Q: A helical tyrosine on the target, a DUF47 family protein from Ignisphaera aggregans, offers both a ring to pack against and a hydroxyl for hydrogen bonding. How does an 82-residue minibinder engage it?

Target: MFKDFLLKLRGKKGVQGTVDRETMYALYNLLIDVRFDLVEAFYNIARRRLRELYDLYSMTMLKFDKLLQALRRLLDKPIEYGLKRLTDDEVDKFIYILPLELSMTMRSLIQNSKMLKEFSQSTPQHYLKSIINIIDDCIEDVAKYADRILDTYQ

Starting binder: SREEIRRASEAAFDAGDEVVELNRAGIKDVRLERAVDATAEKYDAFKQTYEDSGIDDRDVEFDLRAVKDLIDQSRISLARAQ

Here is the predicted structure of the unmutated complex.
């Protein structure tokens, strides 16, 4: 599923690409913003030497970055929007561009990434593990949904 | 020695802390690039000091991995600016 999605993204362009492109563009910008929180949390977990949790999270980070790289390729050129975080209004604008199912998953990913960043500094690791598992599920769901979108617009 | 390893580790994490601060601010220009390159230099020194020591220490190996991962993750961000 995820592997097939990545293969489809490599070569897809066309008339339908304008609609897919707007959705993928919005998704890409949201994921870039989420990444700031994920990287900070990852480092915080390392500084606390939570080794087992770090290993789990490193697999989640790998999946996340593979999704980002696939989207970057689809968009031809990486979007060079802002070296700054998105404002809440900008997040809402990008969310409203997404199909409803994808928008709900992205809201969950955003919320849990902020929680992980905040809690990673001190919170006991079993709570962090629960949040990381939710984030991992969101990333998988985003990839599956994007694959279904591409199949629909063939 | 363990003290040399500790100093090298501390230097690498001090450099890495600046990378995290720039990342938190959303800064992805030459300032981030310089901070990442400085961290990579400290990482290389940290790694060499550990390898030369002959010491086998799980905590040090974890610290090396953590600094390396930060460098790699930050370079993904910088590659977009190229």
């Amino acid at each position: 599923m995820f592997k097939d999605f990545l293969l489809k993204l490599r070569g897809k362009k066309g008339v339908q690409g304008t609609v897919d492109r707007e959705t993928m563009y919005a998704l890409y910008n949201l994921l870039i913003d989420v990444r700031f929180d994920l990287v900070e949390a990852f480092y915080n977990i390392a500084r606390r030497r939570l080794r087992e949790l770090y290993d789990l999270y490193s697999m989640t980070m790998l999946k996340f970055d593979k999704l980002l790289q696939a989207l970057r390729r689809l968009l031809d050129k990486p979007i060079e929007y802002g070296l700054k975080r998105l404002t809440d209004d900008e997040v809402d604008k990008f969310i409203y561009i997404l199909p409803l199912e994808l928008s709900m998953t992205m809201r969950s990913l955003i919320q849990n990434s902020k929680m992980l960043k905040e809690f990673s500094q001190s919170t006991p690791q079993h709570y962090l593990k629960s949040i990381i598992n939710i984030i991992d599920d969101c990333i998988e769901d985003v990839a599956k949904y994007a694959d279904r979108i591409l199949d629909t617009y063939q | 020695s363990r003290e040399e390893i500790r100093r090298a580790s501390e230097a690498a994490f001090d450099a890495g802390d600046e990378v995290v601060e720039l990342n938190r601010a959303g800064i992805k220009d030459v300032r981030l690039e310089r901070a990442v390159d400085a961290t990579a230099e400290k990482y290389d020194a940290f790694k060499q000091t550990y390898e030369d020591s002959g010491i086998d220490d799980r905590d040090v190996e974890f610290d090396l991995r953590a600094v390396k991962d930060l460098i790699d993750q930050s370079r993904i961000s910088l590659a977009r600016a190229q």

A: The binder's first and third helices meet that tyrosine, Y43, while a binder loop reaches the target's L83. All structures and outcomes here are computed, not measured. Each round mutates the current lead, initially the starting binder.

Q: Round 1 is I to L at position 76, where the isoleucine grazes the target's R35 and D65. What happens?

A: Predicted affinity is essentially unchanged, so I76 stays. Leucine rests against D65, apparently an even trade.

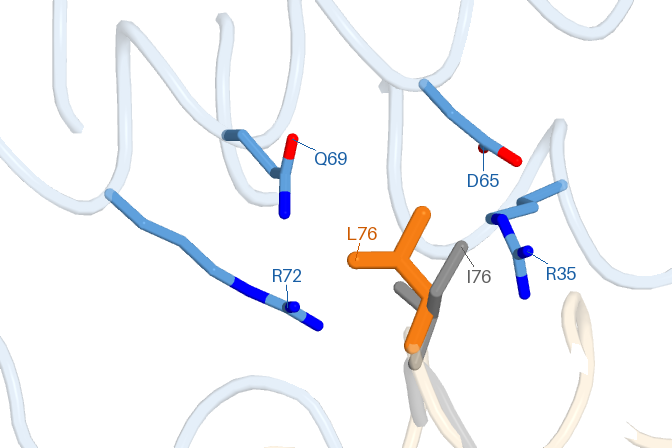
I to L at position 76 near target R35, D65, Q69 and R72, with the old side chain gray, the new orange and target residues blue. Throughout, dashed lines are the polar contacts of just the one model drawn; only those that persist from model to model count as bonds in the text.

Q: Round 2 pairs A to Q at position 25 with D to M at position 29. Both original residues skim the target's L83, and the alanine also skims K84.

A: The pair is predicted to weaken binding and is dropped. M29 packs on L83, but Q25 finds no lasting partner and the binder's K28 leaves target F36. Either mutation could be responsible.

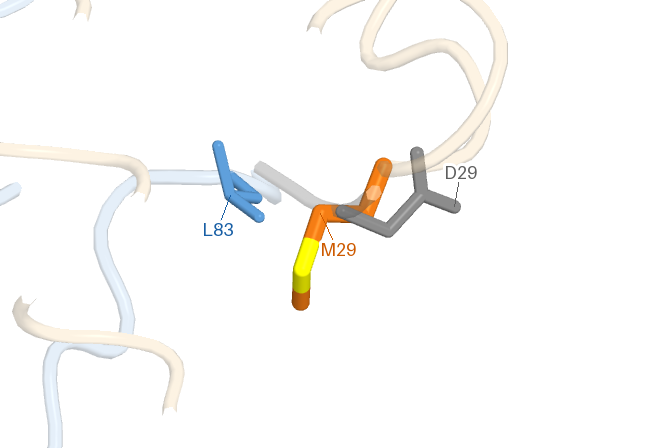
D to M at position 29, beside target L83.

Q: Round 3 makes D to E at position 17 and R to A at position 58. The aspartate bonds to target Y43 and R47, while the arginine sits near the similarly charged R51.

A: This comes out behind in the prediction. E17 keeps the R47 salt bridge without the Y43 hydrogen bond, and A58 loses contact. The shorter acid may fit better, though neither mutation is isolated.

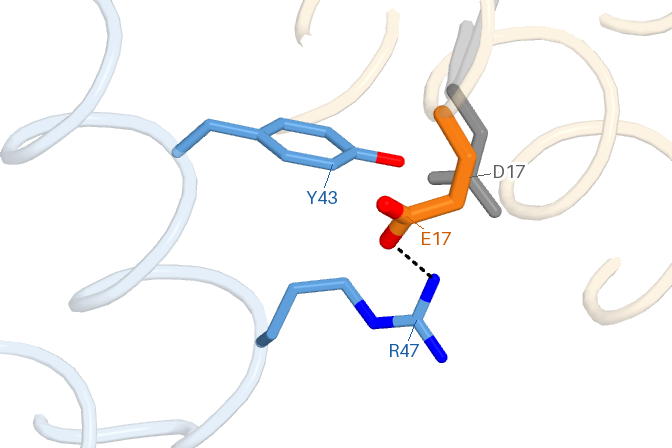
D to E at position 17, with target Y43 and R47.

Q: What about round 4, R to G at position 80? The arginine brushes target Y28, I32, I79 and E80.

A: Predicted affinity rises, making this the current lead. Glycine hardly reaches target Y81, but the binder's D69 now packs on F42. Removing a long, poorly engaged side chain may let the helix settle.

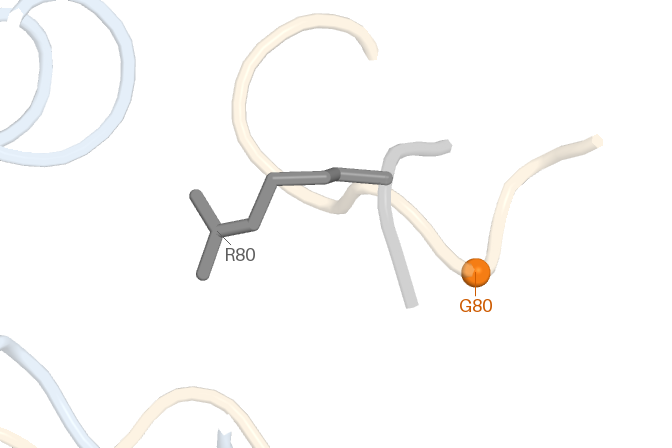
R to G at position 80, with the old binder overlaid on the new pose.

Q: Round 5 is K to Y at position 28, a loop lysine lying against target F36 and L83.

A: It is predicted to diminish binding, so lysine remains. Tyrosine packs on the same residues, leaving the decline unexplained.

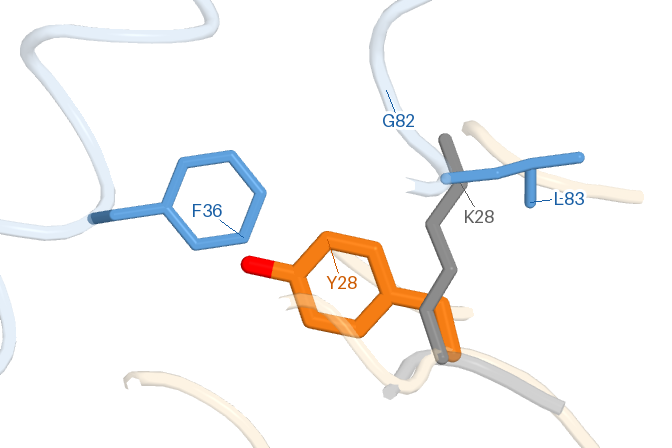
K to Y at position 28 near target F36, G82 and L83, with the old binder overlaid on the new pose.

Q: And round 6, K to D at position 28, replacing that same lysine?

A: The prediction hardly moves, and the current lead stands. Aspartate makes no persistent contact, while the binder's D17 adds a backbone hydrogen bond with Y43. The lysine's packing seems dispensable at this stage.

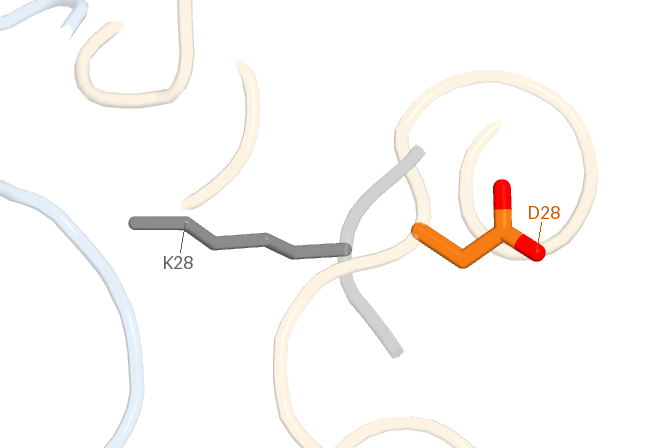
K to D at position 28, with the old binder overlaid on the new pose.

Q: Round 7 is V to L at position 67, a third-helix valine with no regular target contact.

A: The mutation is predicted to stabilize the complex and is kept. Leucine has no target partner either. The binder's K28 trades L83 for a salt bridge with E80, and F13 loses a backbone hydrogen bond with Y43. The effect may be indirect, through packing within the binder.

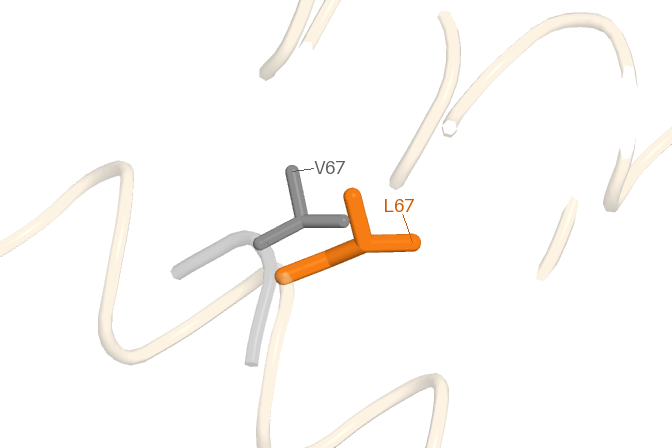
V to L at position 67 of the binder.

Q: Round 8 combines K to W at position 28 with Q to Y at position 73. The lysine touches target F36 and E80; the glutamine touches F42 and makes a backbone hydrogen bond with R35.

A: Predicted affinity falls, and both are discarded. Y73 adds packing on target M61, while W28 covers F36 and L83 but gives up the salt bridge. That echoes the earlier tyrosine at 28, without proving tryptophan is the cause.

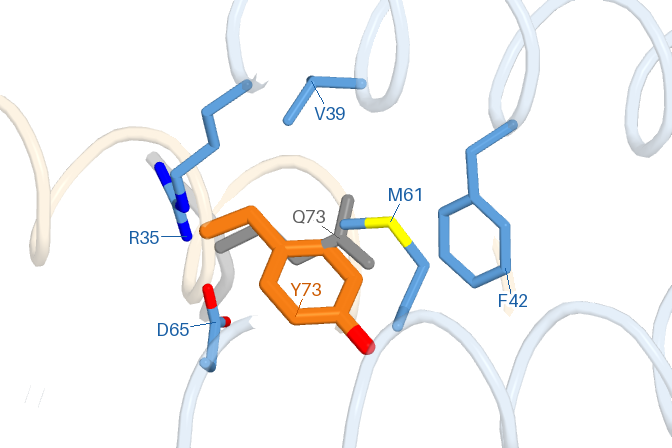
Q to Y at position 73, with target R35, V39, F42, M61 and D65.

Q: Round 9 brings F to E at position 13 and F to D at position 62. The first ring lies on target Y43 and R47, the second on A46, R49, R51 and Y54.

A: This is predicted to destabilize the complex severely and is not kept. The acids form salt bridges with R47 and R51, but D62 approaches the target's negative D55, and the binder shifts. Charge pairing probably cannot replace the rings' broad packing.

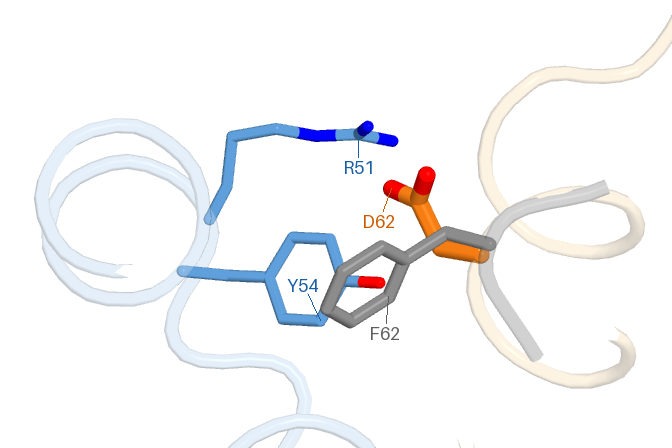
F to D at position 62 near target R51 and Y54, with the old binder overlaid on the new pose.

Q: Round 10 has N to I at position 23 and G to F at position 80. The asparagine contacts target V39 and hydrogen-bonds to F36's backbone; the glycine just grazes R72 and E80.

A: Together they are predicted to strengthen binding, and both carry forward. I23 packs on F36. F80 lies against target Y28, D65, L68 and Q69, with backbone hydrogen bonds involving Y28 and R72. The ring plausibly fills space that arginine and glycine left unused, though the credit cannot be divided.

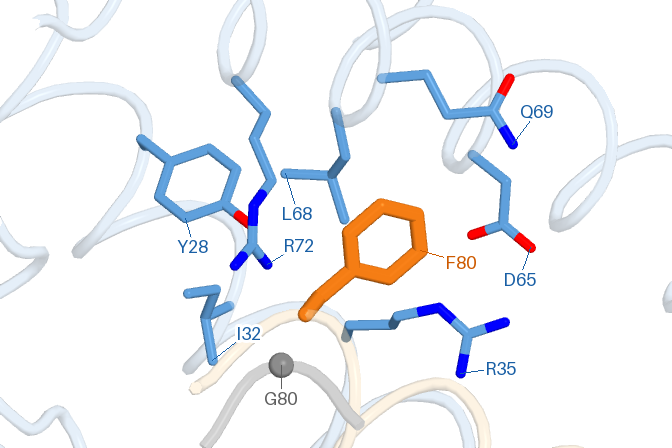
G to F at position 80, among target Y28, I32, R35, D65, L68, Q69 and R72.

Q: Round 11 is K to R at position 28. The lysine now pairs with target D33, packs on F36 and L83, and bonds to K84's backbone.

A: Arginine comes out ahead in the prediction and joins the current lead. It keeps those contacts and adds packing on K84 and R85, despite R85's positive charge. Its broad, hydrogen-bonding tip may suit this loop.

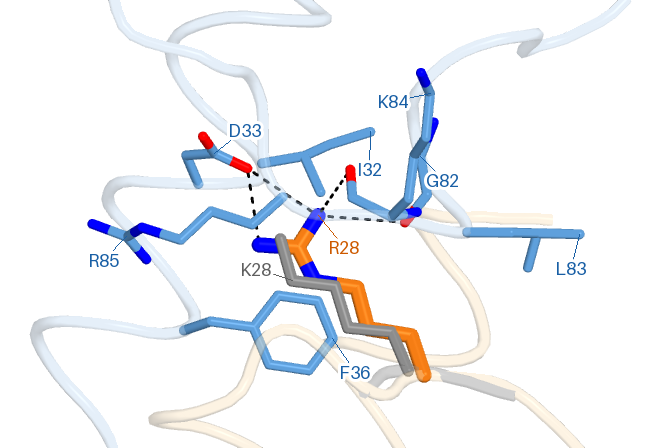
K to R at position 28, with target I32, D33, F36, G82, L83, K84 and R85.

Q: Round 12 is R to E at position 58, which makes a backbone hydrogen bond with target R51.

A: Predicted binding holds about level, so arginine stays. Glutamate retains the bond, suggesting that charge matters little here.

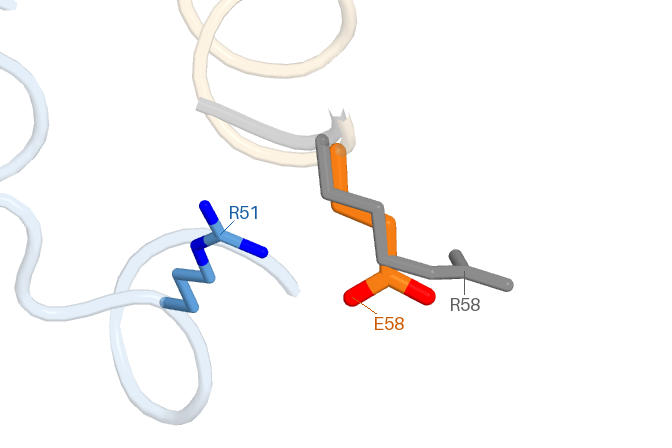
R to E at position 58, beside target R51.

Q: Round 13 couples L to W at position 70 with S to D at position 77. The leucine rests on target Y43; the serine bonds to R35 and touches F36.

A: Predicted affinity falls sharply, and neither is retained. W70 reaches V39 as well as Y43, and D77 pairs with R35, but the binder's R28 loses D33 and K84. Added bulk or charge may disturb the fit.

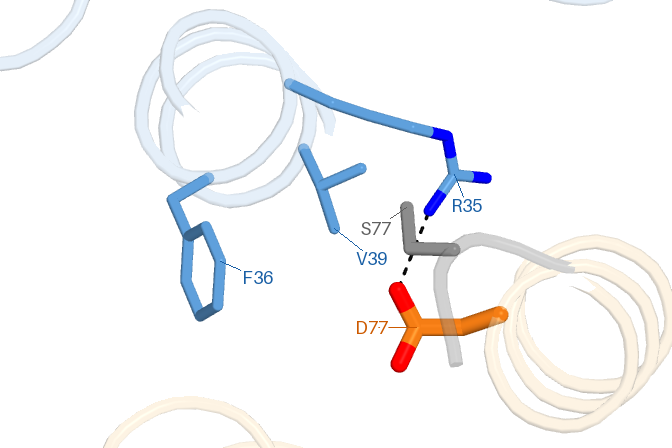
S to D at position 77, with target R35, F36 and V39.

Q: Round 14 changes that serine alone, S to M at position 77.

A: The current lead stays, as this is predicted to weaken binding. Methionine touches F36 but loses the R35 hydrogen bond, and the binder's R28 again leaves D33. A small polar residue seems to fit best.

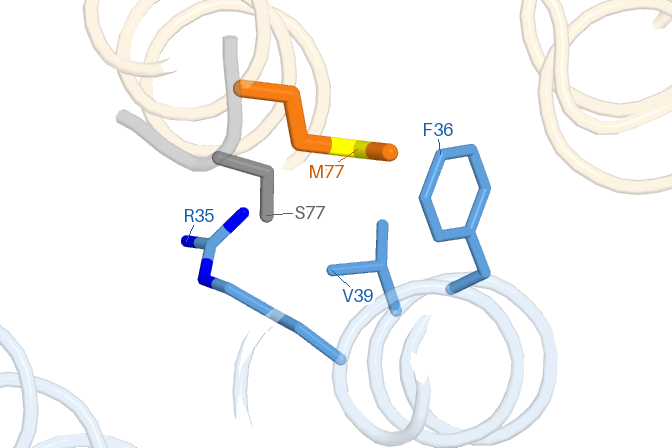
S to M at position 77, with target R35, F36 and V39.

Q: Round 15 is F to A at position 13, the ring against target Y43 and R47.

A: Alanine comes out behind in the prediction and is set aside. It scarcely reaches either residue, and the binder's D17 loses its hydrogen bonds with Y43. The ring probably supports that neighboring contact too.

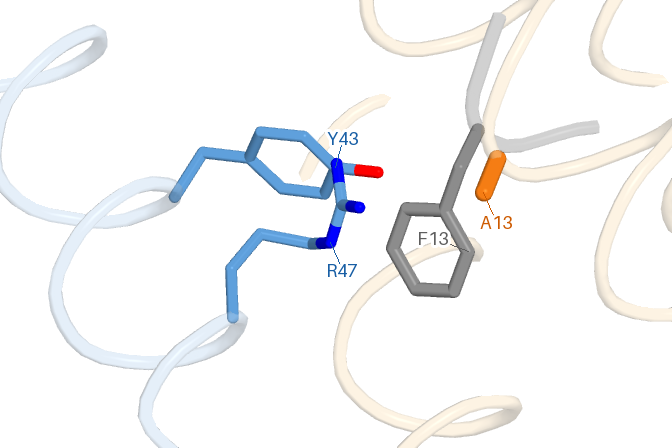
F to A at position 13, with target Y43 and R47.

Q: Round 16 joins F to L at position 13, that same ring, with A to Q at position 81, which sits against target G82.

A: The pair is predicted to diminish binding greatly. L13 packs on R47 and makes a backbone hydrogen bond with Y43, but no longer packs on it. Q81 only brushes E80 and L83, and the binder's R28 loses D33. Both mutations may contribute.

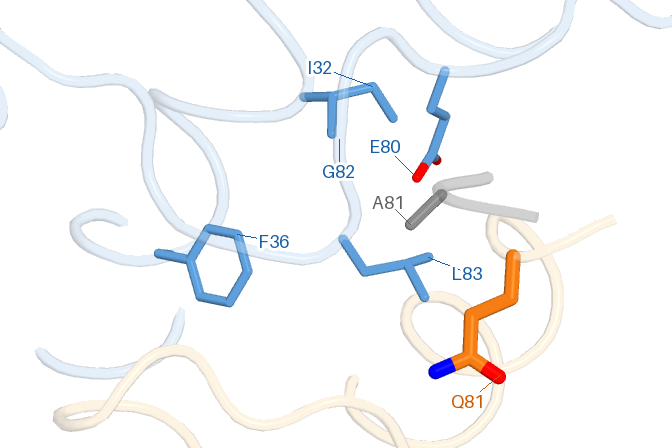
A to Q at position 81, near target I32, F36, E80, G82 and L83.

Q: Which design is best overall?

A: The one from round 11, carrying I23, R28, L67 and F80. It comes out far ahead of the start in the prediction, with a confidently modelled interface.

Final binder: SREEIRRASEAAFDAGDEVVELIRAGIRDVRLERAVDATAEKYDAFKQTYEDSGIDDRDVEFDLRALKDLIDQSRISLAFAQ

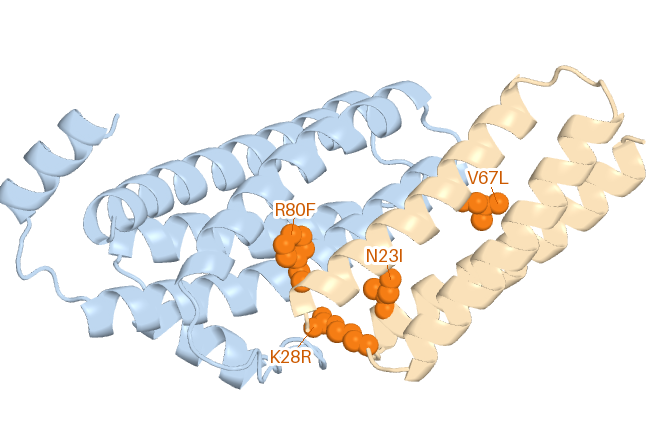
The final complex, with the target pale blue, the binder pale orange and side chains differing from the start as orange spheres.

Q: What does this target want from a binder?

A: The predictions favor phenylalanine at binder position 13 against target Y43 and R47, with aspartate at 17 beside it. They favor arginine at 28 between target D33 and the K84 loop, a small serine at 77 for R35, and leucine at 67 away from the interface. Phenylalanines at 62, by target Y54, and 80, by L68, also appear favored, as does isoleucine at 23, though each is changed only alongside another mutation.

They disfavor losing the ring at 13, swapping interface rings for acids, placing aromatics at 28 and enlarging 77. An added salt bridge or packing contact need not raise predicted affinity when neighboring contacts are lost.